The starting design is a 116-residue nanobody that sits against a largely hydrophobic, helical surface of an Smr domain-containing protein from Brachyspira. All structures and binding effects described here are computed, and none has been measured.

Target: MNLFIDLHRKSAKEARRYFTSLLMMLCILKLLFGDNLSINIEIVFGRGLHSENKRPILKYVILRQAERYKYFGYKYKLNKKTANGSMIITF

Starting binder: QLQLVESGGGLVQAGGSLRLSCTASGSVPQMGWFRQGPGKEREFVAYINLELGTTYYADSVKGRFTISRDNAKNTLYLQMNSLKSEDTAVYYCAAFVFRSGLKTVWGKGTRVTVSS

Modelled complex:
């Protein structure tokens, strides 16, 4: 399973809810299909570099959720090719 | 505590259709259908995520079965078309609940028998 998901146009609240539900779905699908399912997902949230005095709220909200649920067994890392404006989730 | 009650099972001819229902005592956004045929282990049939609007199906039922939900009634459906004898099983409604990890809540099951 290879997915590209763009959250950068969502509010932080919408993006957090969507992303959390996605992580829960990945956990369920991995439970159901086990080693027969390979997951590779890119999640775009943006770098936040275009906002003066504004932190990259979406990036940090999504990173916090990814860390909170990492016990589901997926791995994640920031994507250097997008200057850390996205992450890669593998499961 | 969450409770799931299935209904709609019965005897049906091969090629026929049947709709199963599952009434839930609470709202759970991630649910599915499983089945257990004679002498077999319980197997996955269909999954729905109401928050993402996504569905997944076992290969054996793709194009024939449809999972859906009426949120106003807290009722999950499985529409089963073009039924085959290998679809004979006890069908279980399932809810996926995240607390201290993932927990699956099961209904009691409803029996479907597909005759030739």
């Amino acid at each position: 399973m290879n997915l590209f998901i763009d959250l950068h146009r969502k509010s932080a609240k919408e993006a957090r809810r969507y992303f959390t539900s996605l992580l829960m779905m990945l956990c369920i699908l991995k439970l159901l299909f086990g080693d027969n399912l390979s997951i590779n997902i890119e999640i775009v949230f943006g770098r936040g570099l275009h906002s003066e005095n504004k932190r990259p709220i979406l990036k940090y909200v999504i990173l916090r959720q990814a860390e909170r649920y990492k016990y589901f067994g997926y791995k994640y890392k920031l994507n250097k090719k997008t200057a850390n404006g996205s992450m890669i989730i593998t499961f | 505590q969450l409770q799931l009650v299935e209904s709609g099972g019965g005897l049906v001819q091969a090629g026929g259709s049947l709709r199963l229902s599952c009434t839930a005592s609470g709202s759970v956004p991630q649910m599915g259908w499983f089945r257990q045929g004679p002498g077999k282990e319980r197997e996955f049939v269909a999954y729905i995520n109401l928050e993402l609007g996504t569905t997944y199906y076992a290969d054996s039922v793709k194009g024939r079965f449809t999972i859906s939900r009426d949120n106003a009634k807290n009722t999950l459906y499985l529409q089963m078309n073009s039924l085959k004898s290998e679809d004979t099983a006890v069908y279980y409604c399932a809810a996926f609940v995240f607390r201290s990890g993932l927990k699956t809540v099961w209904g009691k099951g409803t029996r479907v028998t597909v005759s030739s």

Residues are numbered sequentially along each chain, without an antibody numbering scheme. The binder's Gln30, Tyr47, Phe96, Phe98 and Leu102 gather around target Ile28, while its Phe34 and Phe44 cover target Leu32. Further along, binder Asn49 and Glu51 hydrogen-bond to target Ser21.

## Candidate 1: positions 49, 52 and 98

What happens with N49L, L52N and F98E? Predicted binding is greatly reduced, and no reliable pose emerges. Binder Asn49 loses the group that bonds to target Ser21, Leu52 turns polar, and a charge replaces the ring lying against target Met24, Cys27, Ile28 and Phe72. Any of these could be responsible.

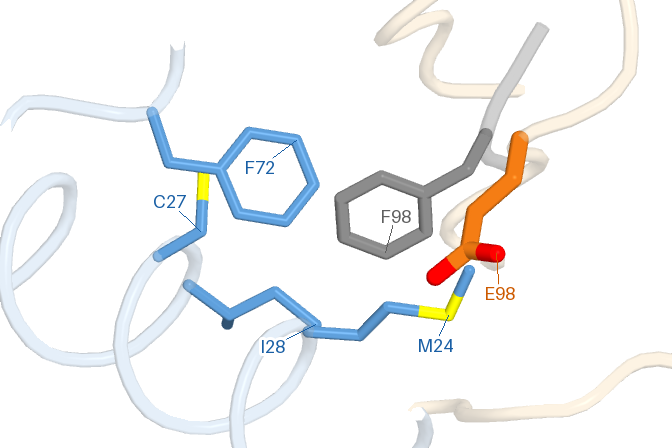
F98E is overlaid on the earlier pose, with the old side chain gray, the new one orange, and target Met24, Cys27, Ile28 and Phe72 blue. Each close-up shows one of several predicted models, with close polar atoms joined by dashes; some don't hold up in repeat predictions, and the text doesn't count them.

## Candidate 2: positions 47, 54 and 56

How do Y47F, T54Y and Y56N fare? The calculation strongly disfavors them and cannot place the binder with confidence. The original tyrosines cover target Met1, Met25, Ile28 and Leu29, so disturbed packing is plausible, as is crowding from the new ring at 54.

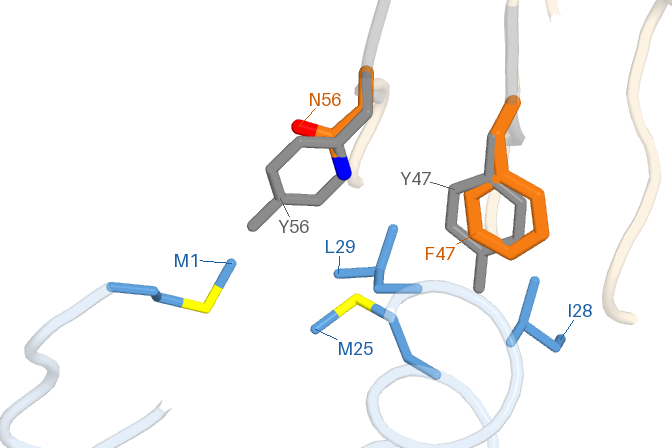
Y56N and Y47F are overlaid near target Met1, Met25, Ile28 and Leu29.

## Candidate 3: positions 52, 56 and 98

What about L52I, Y56A and F98I? They are predicted to be very damaging, leaving the pose uncertain. All three replacements are nonpolar, but the rings against target Leu29 and Phe72 disappear, suggesting that size and shape matter too.

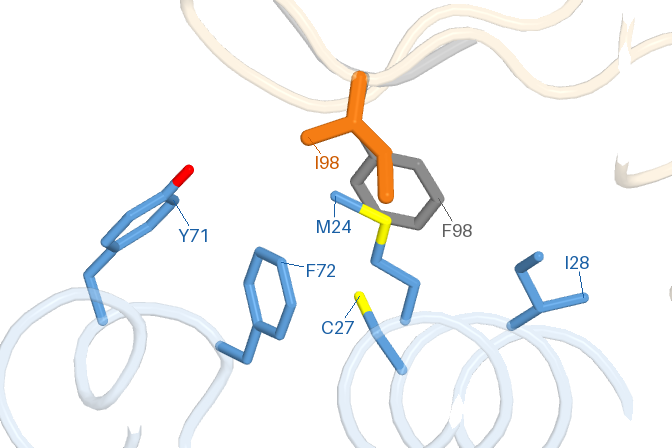
F98I is overlaid near target Met24, Cys27, Ile28 and Phe72.

## Candidate 4: positions 47, 98 and 102

Where do Y47K, F98V and L102F lead? Predicted binding is sharply reduced, with no dependable pose. Lysine brings charge to where binder Tyr47 meets target Met25 and Ile28, while the other mutations reshape the packing around target Cys27. Their effects cannot be separated.

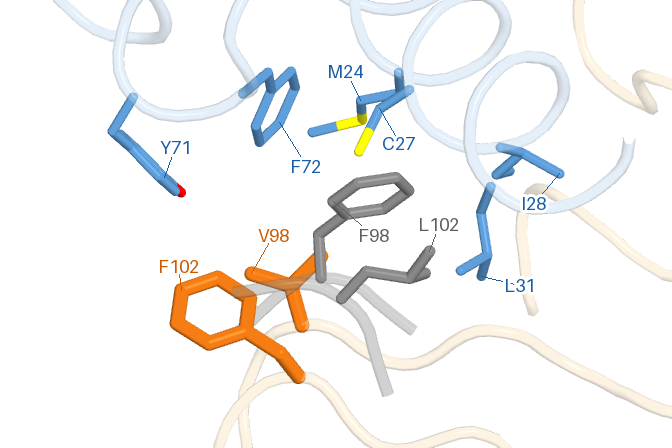
L102F and F98V are overlaid near target Cys27, Ile28, Leu31 and Phe72.

## Candidate 5: positions 30, 51 and 54

What do Q30R, E51I and T54I do? Together they are heavily disfavored by the calculation, and the new contacts are uncertain. Arginine may fit poorly where binder Gln30 touches target Ile28, and position 51 can no longer offer target Ser21 a side-chain hydrogen bond.

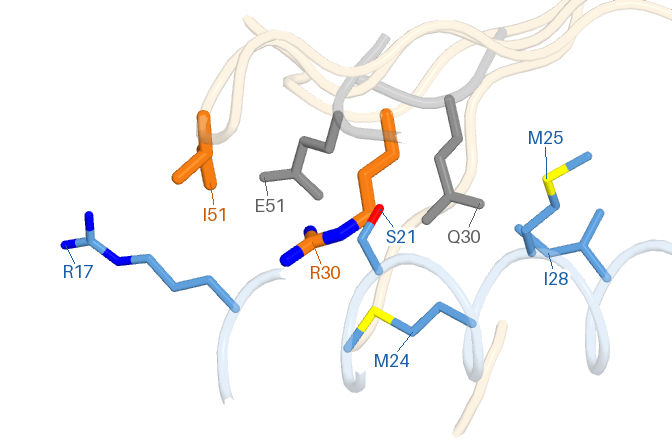
Q30R and E51I appear with target Arg17, Ser21, Met24 and Ile28.

## Candidate 6: positions 52, 54 and 56

How does the binder take L52G, T54R and Y56L? The combination is predicted to be highly damaging and yields no convincing pose. Among the possible causes, glycine removes a side chain touching target Tyr18, Ser21, Leu22 and Met25, and arginine adds charge nearby.

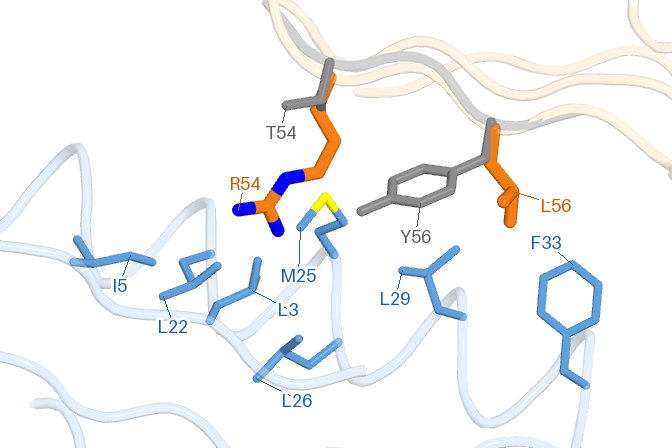
Y56L and T54R are overlaid near target Leu3, Met25, Leu29 and Phe33.

## Candidate 7: position 30

What does Q30H do alone? Predicted binding is improved, making this the running best. Histidine keeps glutamine's contact with target Ile28 and adds Met24, probably because its compact ring fits well against the helix. Meanwhile, target Met25 trades its contact with binder Leu52 for one with Thr54.

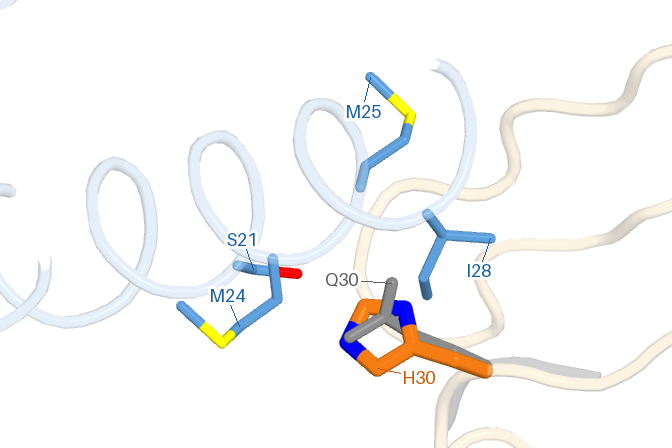
Q30H appears with target Ser21, Met24, Met25 and Ile28.

## Candidate 8: positions 54, 98 and 102

With His30 in place, what do T54I, F98M and L102Y bring? Predicted binding is essentially unchanged, and they are not carried forward. Binder position 54 still touches target Met25, Met98 keeps target Met24 and Ile28 but loses Phe72, and Tyr102 adds target Cys27. Gains and losses may cancel.

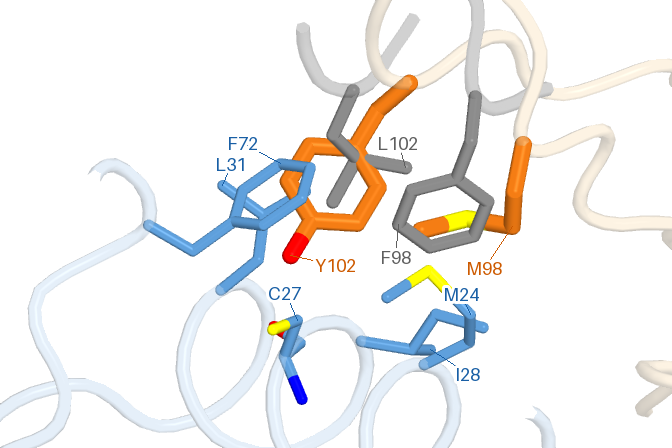
L102Y and F98M appear with target Met24, Cys27, Ile28, Leu31 and Phe72.

## Candidate 9: position 102

How does L102K compare with the running best? The calculation strongly disfavors it and finds no trustworthy pose. Binder Leu102 rests on target Ile28 and Leu31, which offer a charge no partner, so burying lysine there is probably costly.

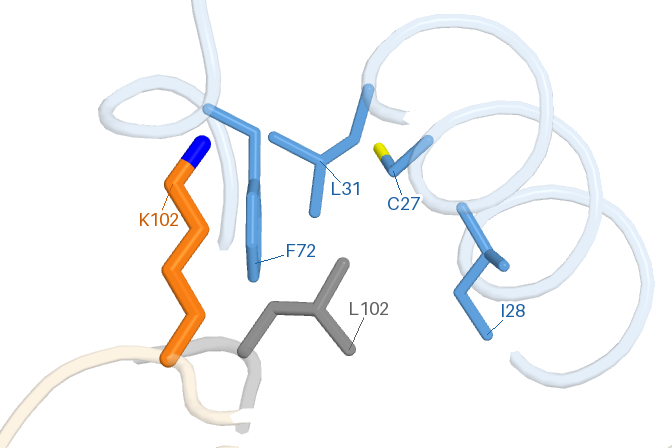
L102K appears with target Cys27, Ile28, Leu31 and Phe72.

## Candidate 10: position 98

What is the effect of F98G? Predicted binding is reduced. Phenylalanine covers target Met24, Ile28 and Phe72, whereas glycine only grazes Met24. A new hydrogen bond from the backbone of binder Arg99 to target Tyr71 apparently cannot replace that packing.

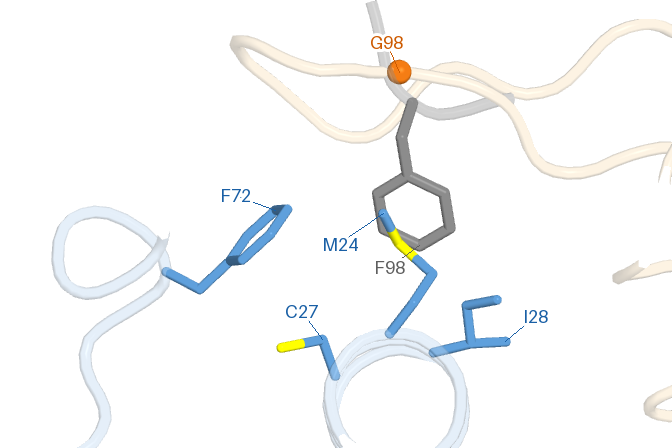
F98G appears with target Met24, Cys27, Ile28 and Phe72.

## Candidate 11: positions 49, 56 and 100

What follows from N49F, Y56K and S100G? The trio is predicted to be advantageous and joins His30 in the running best. Binder Phe49 exchanges a hydrogen bond for packing against target Ser21, Leu22 and Met25, and binder His30 takes over bonding to that serine as Glu51 lets go.

Binder Lys56 gives up target Met1, keeps Leu29 and gains Phe33 and Leu37, perhaps through its long hydrocarbon stem. Position 100 makes no lasting contact before or after. No single mutation can claim the gain.

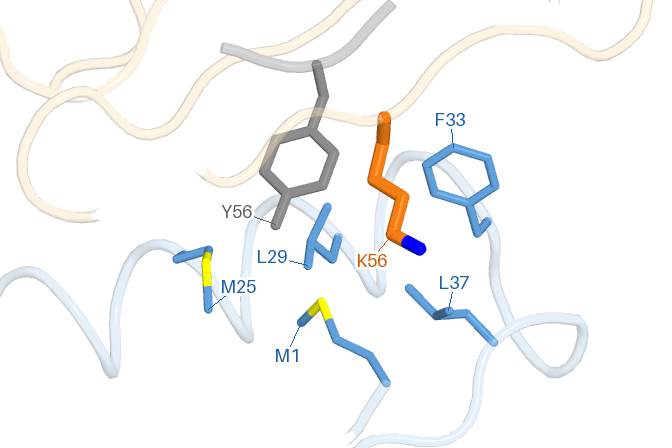
Y56K appears with target Met1, Leu29, Phe33 and Leu37.

## Candidate 12: position 28

Does the binder's V28I make a difference? Predicted binding is greatly reduced. Neither valine nor isoleucine touches the target consistently, so the contacts do not explain this result.

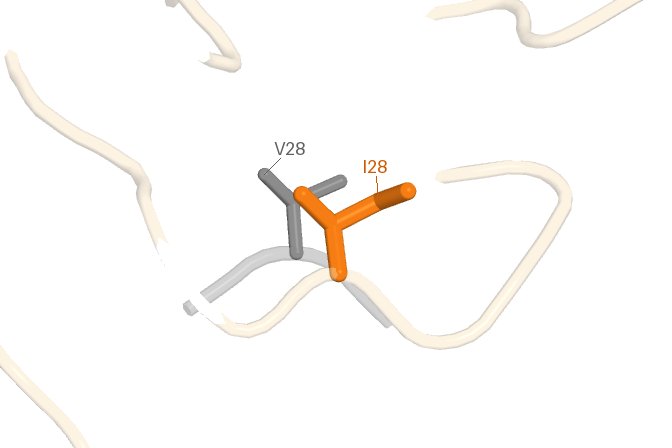
V28I is shown with no target residue close enough to draw.

## Candidate 13: positions 49, 51 and 54

How do F49N, E51I and T54I turn out? They are favored by the calculation and form the new running best. The restored binder Asn49 hydrogen-bonds to both the side chain and backbone of target Ser21. Binder Ile51 trades a salt bridge with target Arg17 for packing across Arg17, Tyr18 and Ser21, while Ile54 reaches target Leu3 as well as Met25.

Broader packing plausibly helps, although binder His30 loses its hydrogen bonds. Both isoleucines also appear in candidate 5, which casts suspicion on its Q30R, though the backgrounds differ.

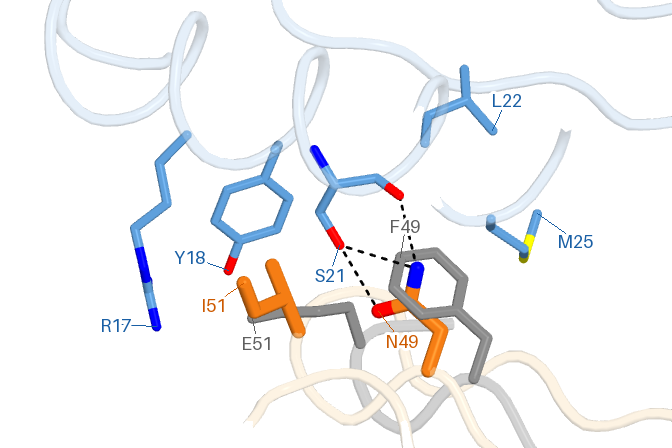
F49N and E51I appear with target Arg17, Tyr18, Ser21, Leu22 and Met25.

## Candidate 14: position 52

What comes of L52S? It is predicted to be severely damaging, and the binder has no clear placement. Leucine lies against target Tyr18 and Leu22, and serine is probably too small and polar to stand in for it.

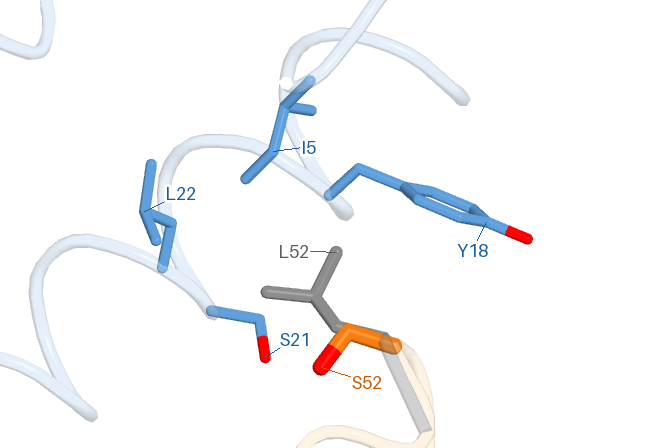
L52S is overlaid near target Ile5, Tyr18, Ser21 and Leu22.

## Candidate 15: positions 47, 51 and 98

What if Y47V, I51Q and F98D come together? Predicted binding is much reduced. Binder Val47 loses target Ile28 and Leu29 while gaining Leu32, and Gln51 merely brushes the helix. Binder Asp98 abandons the hydrophobic patch to hydrogen-bond with target Tyr69 and Tyr71. The new bonds seem a poor exchange for so much packing.

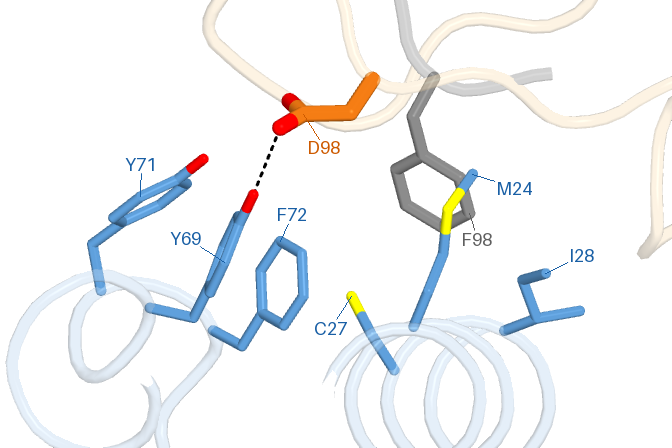
F98D appears with target Met24, Ile28, Tyr69, Tyr71 and Phe72.

## Candidate 16: positions 30, 47 and 54

How do H30R, Y47R and I54V perform? They are strongly disfavored by the calculation, which settles on no reliable pose. Binder His30 and Tyr47 both press on target Met25 and Ile28, so two arginines likely put too much charge at the interface's nonpolar center.

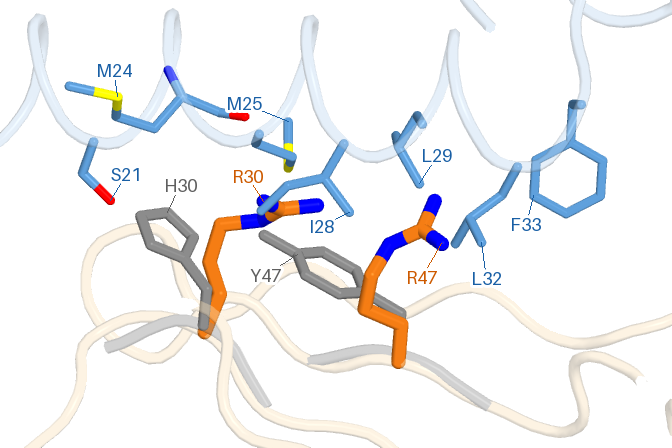
H30R and Y47R are overlaid near target Met24, Met25, Ile28 and Leu29.

## Candidate 17: positions 30, 51 and 56

What results from H30Y, I51E and K56Y? The set is predicted to be very damaging. Binder Tyr30 only skims target Ser21, losing histidine's broad packing, and Glu51 holds no stable contact. Binder position 56 moves from target Leu29 and Phe33 to Leu3, Ile5, Leu22 and Met25, suggesting that the whole nanobody shifts.

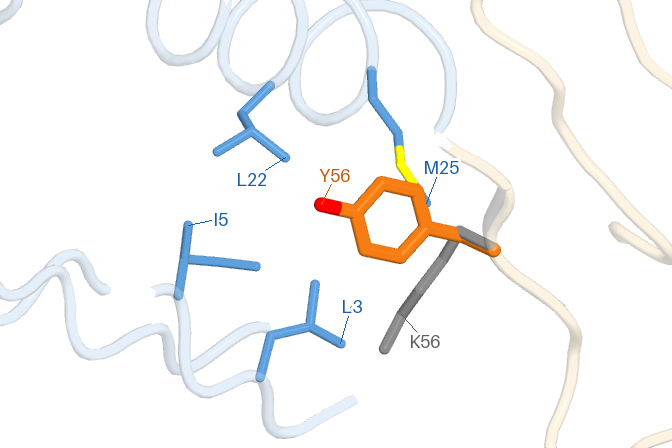
K56Y appears near target Leu3, Ile5, Leu22 and Met25, with the old binder overlaid on the new pose.

## What this target wants

The overall best is candidate 13, whose predicted binding is greatly improved over the start, with a confidently modelled interface. It carries Q30H, E51I, T54I, Y56K and S100G.

Final binder: QLQLVESGGGLVQAGGSLRLSCTASGSVPHMGWFRQGPGKEREFVAYINLILGITKYADSVKGRFTISRDNAKNTLYLQMNSLKSEDTAVYYCAAFVFRGGLKTVWGKGTRVTVSS

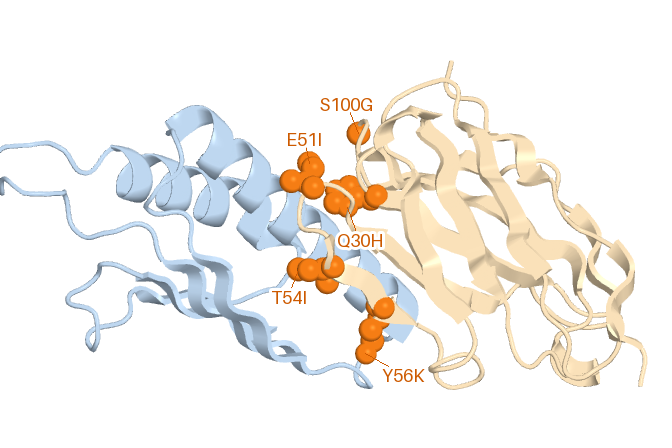
The final complex shows the target in pale blue and the binder in pale orange, with side chains that differ from the start as orange spheres.

The predictions favor close, mostly nonpolar coverage of the target's helical face from Tyr18 to Phe33. Single mutations give the clearest guidance for the binder: histidine at 30 against target Met24 and Ile28, leucine at 52 against target Tyr18 and Leu22, and sizeable hydrophobic side chains at 98 and 102 around target Ile28.

Combined mutations, less decisively, support tyrosine at binder position 47, asparagine at 49 bonding to target Ser21, isoleucines at 51 and 54, and lysine at 56. The binder's Phe34, Phe44 and Phe96 complete the packing but are never varied.

The predictions argue against stripping the side chain from 98, making 52 small and polar, or putting lysine at 102. Every candidate that introduces a charge at 30, 47 or 98 is also disfavored, though always alongside other mutations. Even a conservative swap without steady target contact can be costly, so the calculation favors leaving binder Val28 alone.